Mutating an antibody Fv against a RelE/ParE family toxin

The target is a type II toxin-antitoxin system RelE/ParE family toxin from Betaproteobacteria.

Target sequence: MPGKASPAPPSANRPAASSPSMPRTRKPLELSPRAAREYHAELEYIAADDPHAAGLVFSRVERTLDLIERNPEIGTPGRLPGTREWPVARTSLTVIYRLRPTKIQVARILHQRRKFP

Starting Fv, with VH and VL each numbered sequentially: VH: DVQLQESGPSLVKPSQTLSLTCSVTGDSISRGIWSWIRKFPGNRLEYMGYVILGGFTYYNPSLKSRISITRDTSKNQYYLDLNSVTTEDTATYYCANTNRDYWGQGTLVTVSA VL: DIVLTQSPATLSVTPGNSVSLSCRASQSVGIFLHWYQQKSHESPRLLIKAASQSVSGIPSRFSGSGSGTDFTLSINSVETEDFGMYFCQQFNLKSVTFGGGTKLEIK

Predicted structure:
């Protein structure tokens, strides 16, 4: 029988929990007030020139937050103590987050502007 | 399957606040664009506004001084408050996520003395 | 503020004939113009997204065209189930509006 674990949680192929529905065994993800302000400011900045490009960025951030919510340990160690980082694909944004006992908290959403040698 | 259901009063007096709840099952409101839309007698639709992740909102400029859209992700509900209603606010109110083509059944709200 | 003007306001058609519905925007919306149908006593449903993209579950007799300010919804061989209201909508994160609608009715 084929494994049912797509890039899904490592718990694939183990005895299923007795839960009667598709339970969310993952912690909910939420934005800190700072991350929300940073994200909204970025959307407003982009939308001032190109509202449809802002819509694309919105969608890409949501996909990334979905990925982090399902796979909270994929982030690499962050520049802030105790955080993990994951880039938002096809944008210059990076999500910086913490794993809390009851939730995944997005601490920052920052532009990654680097000009490197 | 995703379901949206409007609830709230069907009759509101002029000058009062119209408050509606959208209860969402089958999907989480923590992400996505969650909207209120109304249909007037005469079949004209008006997009009232939305709320997204982190509490960012958009409001139709014609309503901006009177409208508030909020959410409670722990209850998987979002809300419409429309202040200072008049008989011109009589309409069928829909909650919707138009990007995914999710719509409630609509609830008729009549504003009458 | 983007105004969408739909014409005609009412379109009477005999089933089997084809029709076109117009939506004109007061300023360019690119391709980000969507078409909805609302039948009596039902919620709206999406017919065409982004000017011309088909939507799963929508009969192939519905098609859309246009960009910028001038958009058309075409219904080939109208069926009795197609009568009702049709709305265009433009959507971006800073502005969302509906057109005034076209009523499609039996001739």

All structures and binding effects here are computed rather than measured, so they may be mistaken.

Round 1 makes the mutation VL L93S, which is predicted to weaken binding greatly. In the starting design, this CDR-L3 leucine lies against A54, G55 and F58 on a helix of the target. Alanine and glycine leave room for a side chain to settle beside the phenylalanine ring, and serine is probably too small and polar to fill that space. The variant cannot be placed reliably on the target, and the leucine stays.

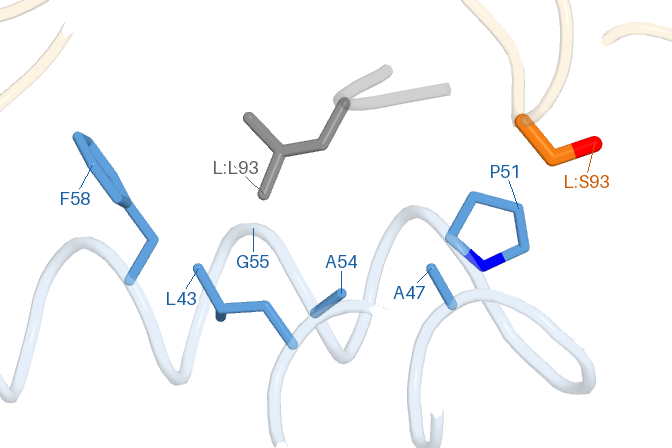
VL L93S near target A54, G55 and F58, with the old side chain in gray, the new one in orange and target residues in blue. The close-ups each come from a single predicted structure, whose polar contacts are dashed; a bond that most other predictions lack is treated as absent in the text.

Round 2 tries VL L93H on the starting design, and affinity is expected to fall sharply. Again the model finds no convincing arrangement for the complex. Histidine has the bulk that serine lacks, but it is flat and polar. Together the two results suggest that the patch around target F58 needs a nonpolar side chain of about leucine's shape.

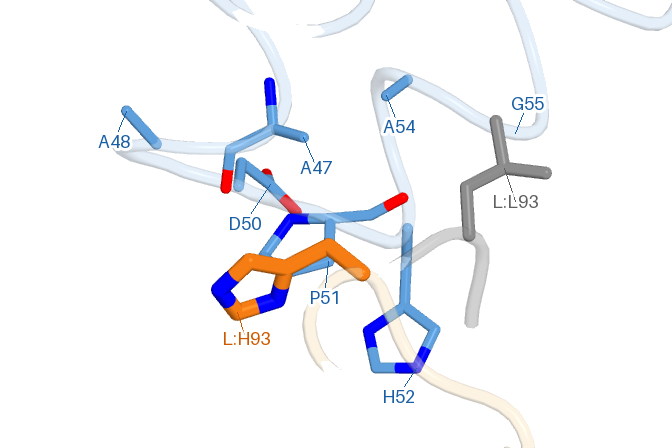
VL L93H overlaid on the earlier pose, near target P51, H52, A54 and G55.

In round 3, VH G26W is predicted to be helpful. The CDR-H1 glycine makes no lasting contact, whereas the tryptophan reaches P15 in the target's proline-rich N-terminal stretch, and the Fv shifts on the target. Aromatic rings pair well with proline, which may explain the gain, although the shift could also contribute. This variant becomes the best design so far.

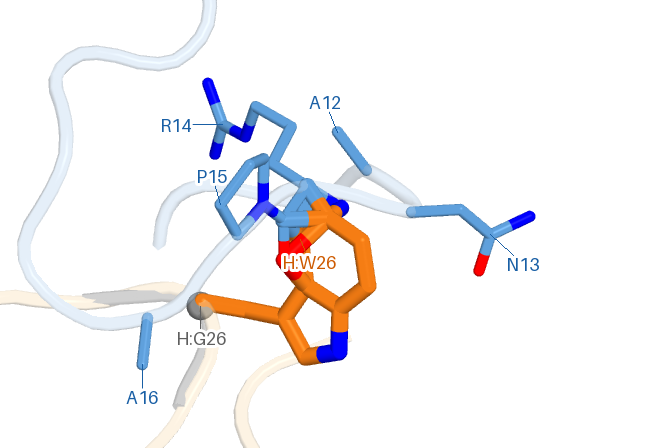
VH G26W with target R14, P15 and A16, the old binder overlaid on the new pose.

Round 4 adds VH G54E, which is expected to reduce affinity. The CDR-H2 glycine only grazes target A36 and H40, and the glutamate grazes H40 without finding a salt bridge. As the Fv shifts, VH R31 and VH R100 form salt bridges with target E62 and D66 respectively, and VH F56 reaches target L43. However, VH L53 loses its backbone hydrogen bond to target H40, and that loss may outweigh the new contacts. The mutation is dropped.

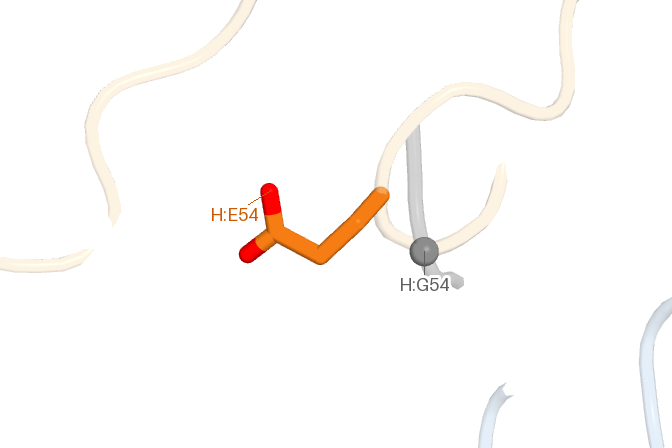
VH G54E, with the old binder overlaid on the new pose and no target residue near enough to draw.

Round 5 combines VH G54E, VL F32N and VL Q53E. The set is predicted to be very harmful relative to the best design so far. VH E54 only brushes target P33 and A36. VL F32 rests against target P2 and H52, and the asparagine exchanges that packing for a hydrogen bond to H52, while VL position 53 has no stable contact in either form. The Fv moves and gains the same salt bridges as in round 4, but VH R31 stops packing against target E62, and VH L53 loses target L31 and its hydrogen bond to H40, though it now leans on that histidine. Poorer packing is a plausible cause, but no single mutation can be blamed. None is kept.

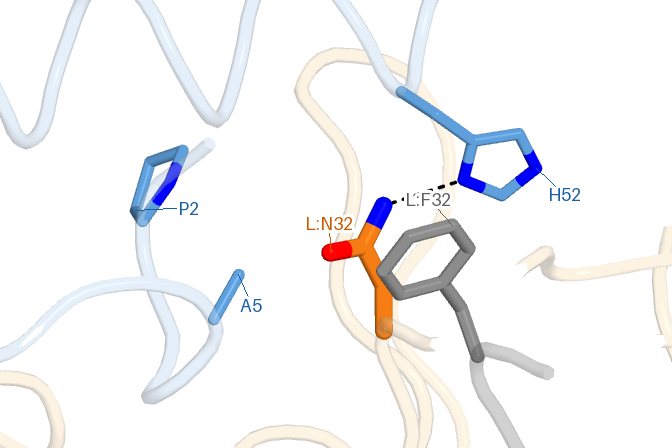
VL F32N with target P2, A5 and H52.

The mutations in round 6 are VH S28E, VH L53A and VL K49R, and together they are expected to reduce affinity drastically. Beforehand, VH S28 has no regular partner, the framework residue VL K49 touches target K4, and VH L53 sits against target L31 and Y39 while its backbone bonds to H40. Afterwards there is no dependable model of the complex. Cutting the leucine back to alanine would remove hydrophobic contact, which makes it a suspect, but the other mutations may share the cost. The set is discarded.

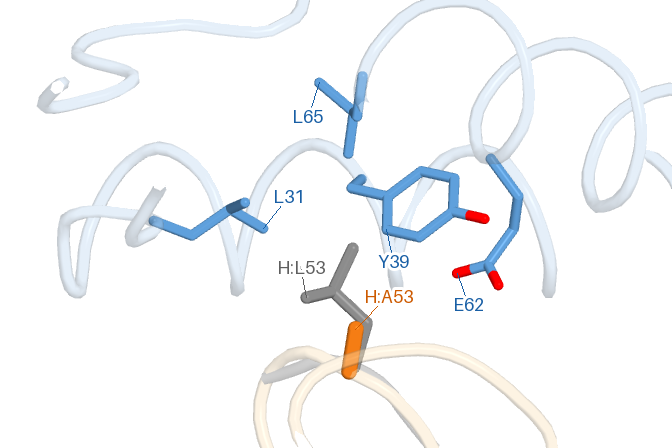
VH L53A overlaid on the earlier pose, near target L31, Y39, E62 and L65.

Round 7 tests VH W26G, VH G54A and VL F32G, a combination predicted to weaken binding. Reverting VH position 26 gives up the contact with target P15, VH A54 finds no partner, and VL G32 keeps only a trace of the phenylalanine's contact with target H52. In the shifted complex, the salt bridges to target E62 and D66 appear again, while VH R31 no longer packs against E62 and VH L53 loses its hydrogen bond to H40. Removing the aromatic side chains probably costs buried surface, though their effects are not separated. The round 3 design remains the best so far.

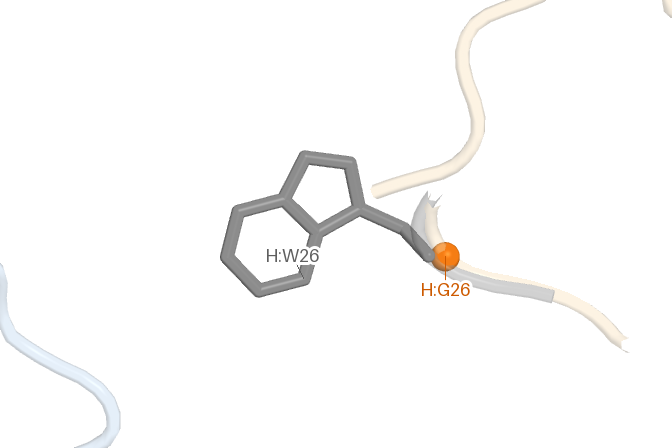
VH W26G, with the old binder overlaid on the new pose and no target residue within drawing range.

For round 8, the mutations are VH G54I, VL F32G and VL K94L, and the predicted effect is strongly harmful. VH I54 gains a contact with target A36, and VL L94 touches target A47 just as the lysine does, but VL G32 leaves both P2 and H52 of the target behind. The Fv shifts, and VH L53 loses target L31 and the hydrogen bond to H40. That bond disappears in rounds 4, 5, 7 and 8, all of which replace VH G54, so in this pose the loop may depend on glycine's small size or flexibility. Nothing is carried forward.

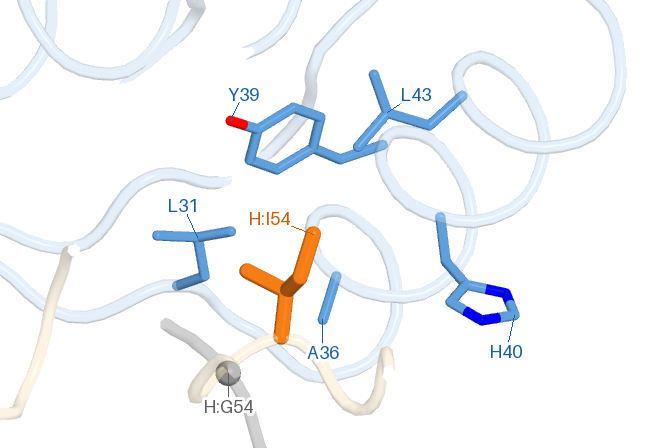
VH G54I with target L31, A36, Y39, H40 and L43.

Round 9 brings together VH R31W, VH G54E and VL F32N, which are predicted to strengthen binding. The Fv adopts a different pose. VH R31 lies across target E62, L65 and D66 and forms salt bridges with D66 and E69. The tryptophan gives up those salt bridges but keeps the packing, extends it to target L29 and L31, and donates a hydrogen bond to the backbone of L29. Its large ring thus spans a strand and a helix of the target. VH E54 makes a backbone hydrogen bond to target H40, and VL N32 only skims target L56.

The tryptophan is an appealing explanation, since the other two mutations also appear in the unfavorable round 5. That round includes VL Q53E, however, and VH R31W is never tested alone, so the credit belongs to the set. All three mutations join VH W26 in the new best design so far.

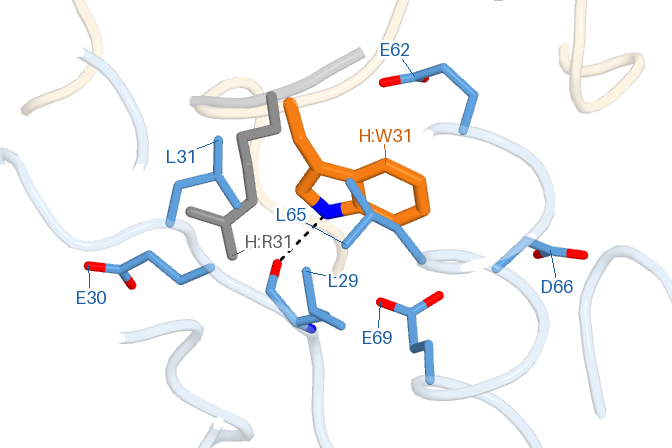
VH R31W with target L29, L31, E62, L65, D66 and E69, the old binder overlaid on the new pose.

In round 10, VH I52Y is expected to reduce affinity. The CDR-H2 isoleucine touches target F58. Tyrosine keeps that contact, adds target Y39 and L43, and hydrogen bonds to Y39. Elsewhere, VH E54, VH N99 and VL I31 gain contacts with target A36, F58 and L56 respectively, while VL K94 loses target P51. The richer contacts do not account for the result, and the isoleucine is retained.

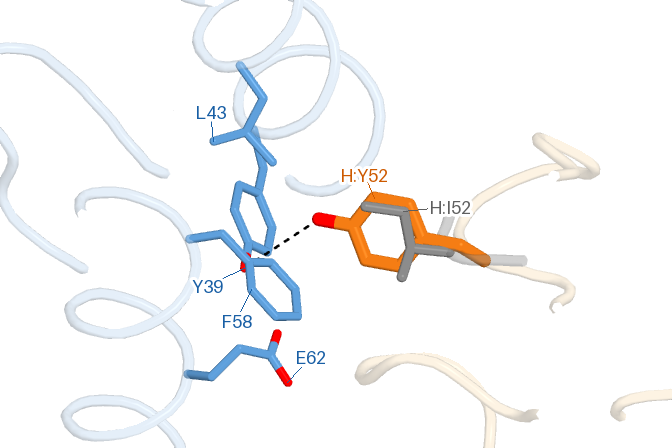
VH I52Y with target Y39, L43, F58 and E62.

Round 11 introduces VH S28K, which is predicted to be harmless but no help. The serine touches target E30, and the longer lysine also runs along target P28 and L29. It forms no salt bridge with E30, and the added contact may be too exposed to matter. The design keeps the serine.

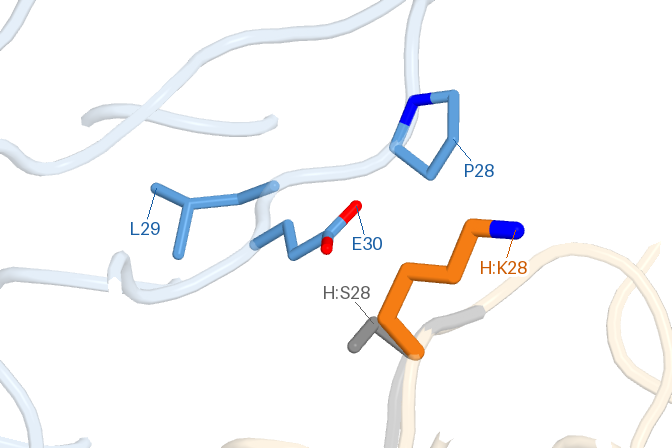
VH S28K with target P28, L29 and E30, the old binder overlaid on the new pose.

Round 12 applies VH F56W, VH R100I and VL F91V, and binding is predicted to weaken severely. Each replaces a residue in contact with the target. VH F56 covers target H40, L43 and E44, and VL F91 meets target F58. VH R100, in CDR-H3, forms salt bridges with target D66 and E69 despite lying near the like-charged target R26. The variant has no trustworthy pose. Lost charge pairing, crowding by tryptophan and a gap left by valine are all possible causes, and all three original residues stay.

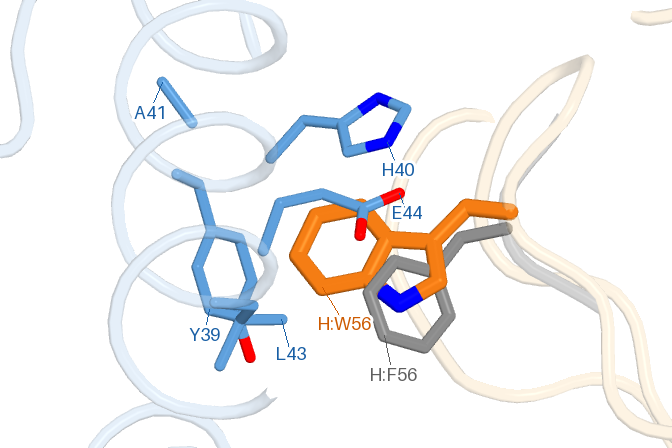
VH F56W overlaid on the earlier pose, near target H40, L43 and E44.

With VH L53F, round 13 is expected to enhance affinity. In the current pose the leucine sits against target A36, Y39 and H40, and phenylalanine has the same partners. Its broader ring probably fills this part of the helix better and suits the neighboring tyrosine and histidine rings. VH S30 also gains packing against target L31. The phenylalanine is kept in the best design so far.

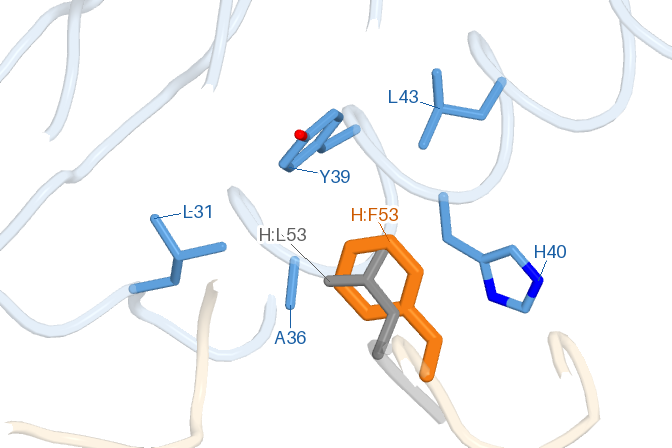
VH L53F with target L31, A36, Y39, H40 and L43.

Round 14 makes VH S30Y, which is predicted to be highly harmful. The serine fits against target L31 and hydrogen bonds to its backbone, whereas the tyrosine variant yields no credible complex. A small hydroxyl side chain can approach a strand closely, and tyrosine is probably too large to do the same. The serine stays.

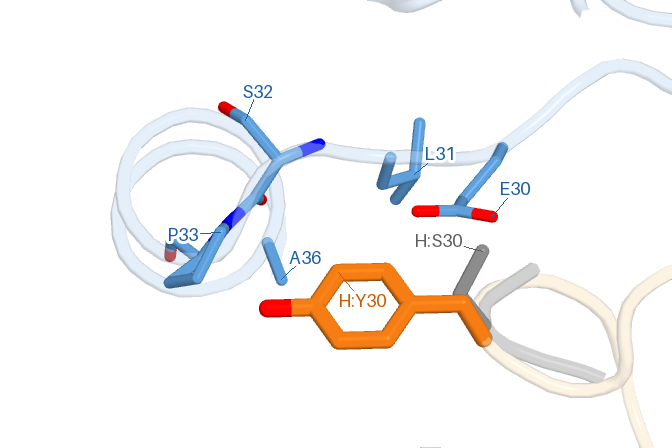
VH S30Y overlaid on the earlier pose, near target E30, L31, S32 and P33.

In round 15, VH W26Y is expected to leave affinity about the same. Since the change of pose, the tryptophan has rested against target R26, K27, P28 and E69, and tyrosine makes only glancing contact with P28. Losing so much contact at no clear cost suggests that this edge of the interface contributes little in this pose. The mutation is not adopted.

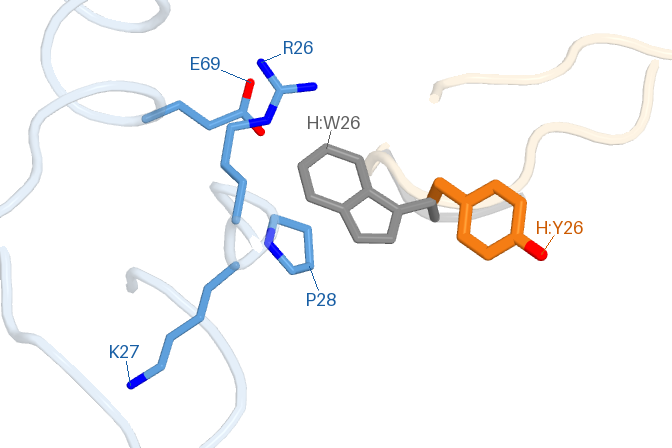
VH W26Y with target R26, K27, P28 and E69.

The best design overall comes from round 13. It carries VH G26W, R31W, L53F and G54E with VL F32N, has a confidently modelled interface, and is predicted to bind much more strongly than the starting Fv.

Final sequence: VH: DVQLQESGPSLVKPSQTLSLTCSVTWDSISWGIWSWIRKFPGNRLEYMGYVIFEGFTYYNPSLKSRISITRDTSKNQYYLDLNSVTTEDTATYYCANTNRDYWGQGTLVTVSA VL: DIVLTQSPATLSVTPGNSVSLSCRASQSVGINLHWYQQKSHESPRLLIKAASQSVSGIPSRFSGSGSGTDFTLSINSVETEDFGMYFCQQFNLKSVTFGGGTKLEIK

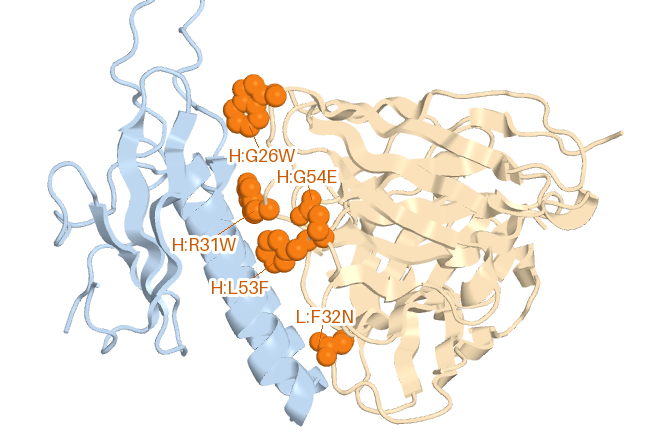
The final complex, with the target in pale blue, the Fv in pale orange and side chains that differ from the start as orange spheres.

The predictions favor a binder that covers the target's hydrophobic helix faces and hydrogen bonds to the adjacent strand. They favor leucine at VL 93 and isoleucine at VH 52 around target F58, phenylalanine at VH 53 against target A36, Y39 and H40, and a small serine at VH 30 beside the backbone of target L31. The favored design also has tryptophan at VH 31 between target L29, L31 and L65, phenylalanine at VH 56 over target H40, L43 and E44, and arginine at VH 100 facing target D66 and E69, although these are tested only in combinations. VH 26 accepts either tryptophan or tyrosine, and VH 28 either serine or lysine.

The predictions argue against polar residues at VL 93 and tyrosine at VH 30 or VH 52. They also advise caution at VH 54, where glutamate is unfavorable alone yet belongs to a favorable set in a different pose. Extra contacts or salt bridges do not by themselves ensure stronger predicted binding to this target.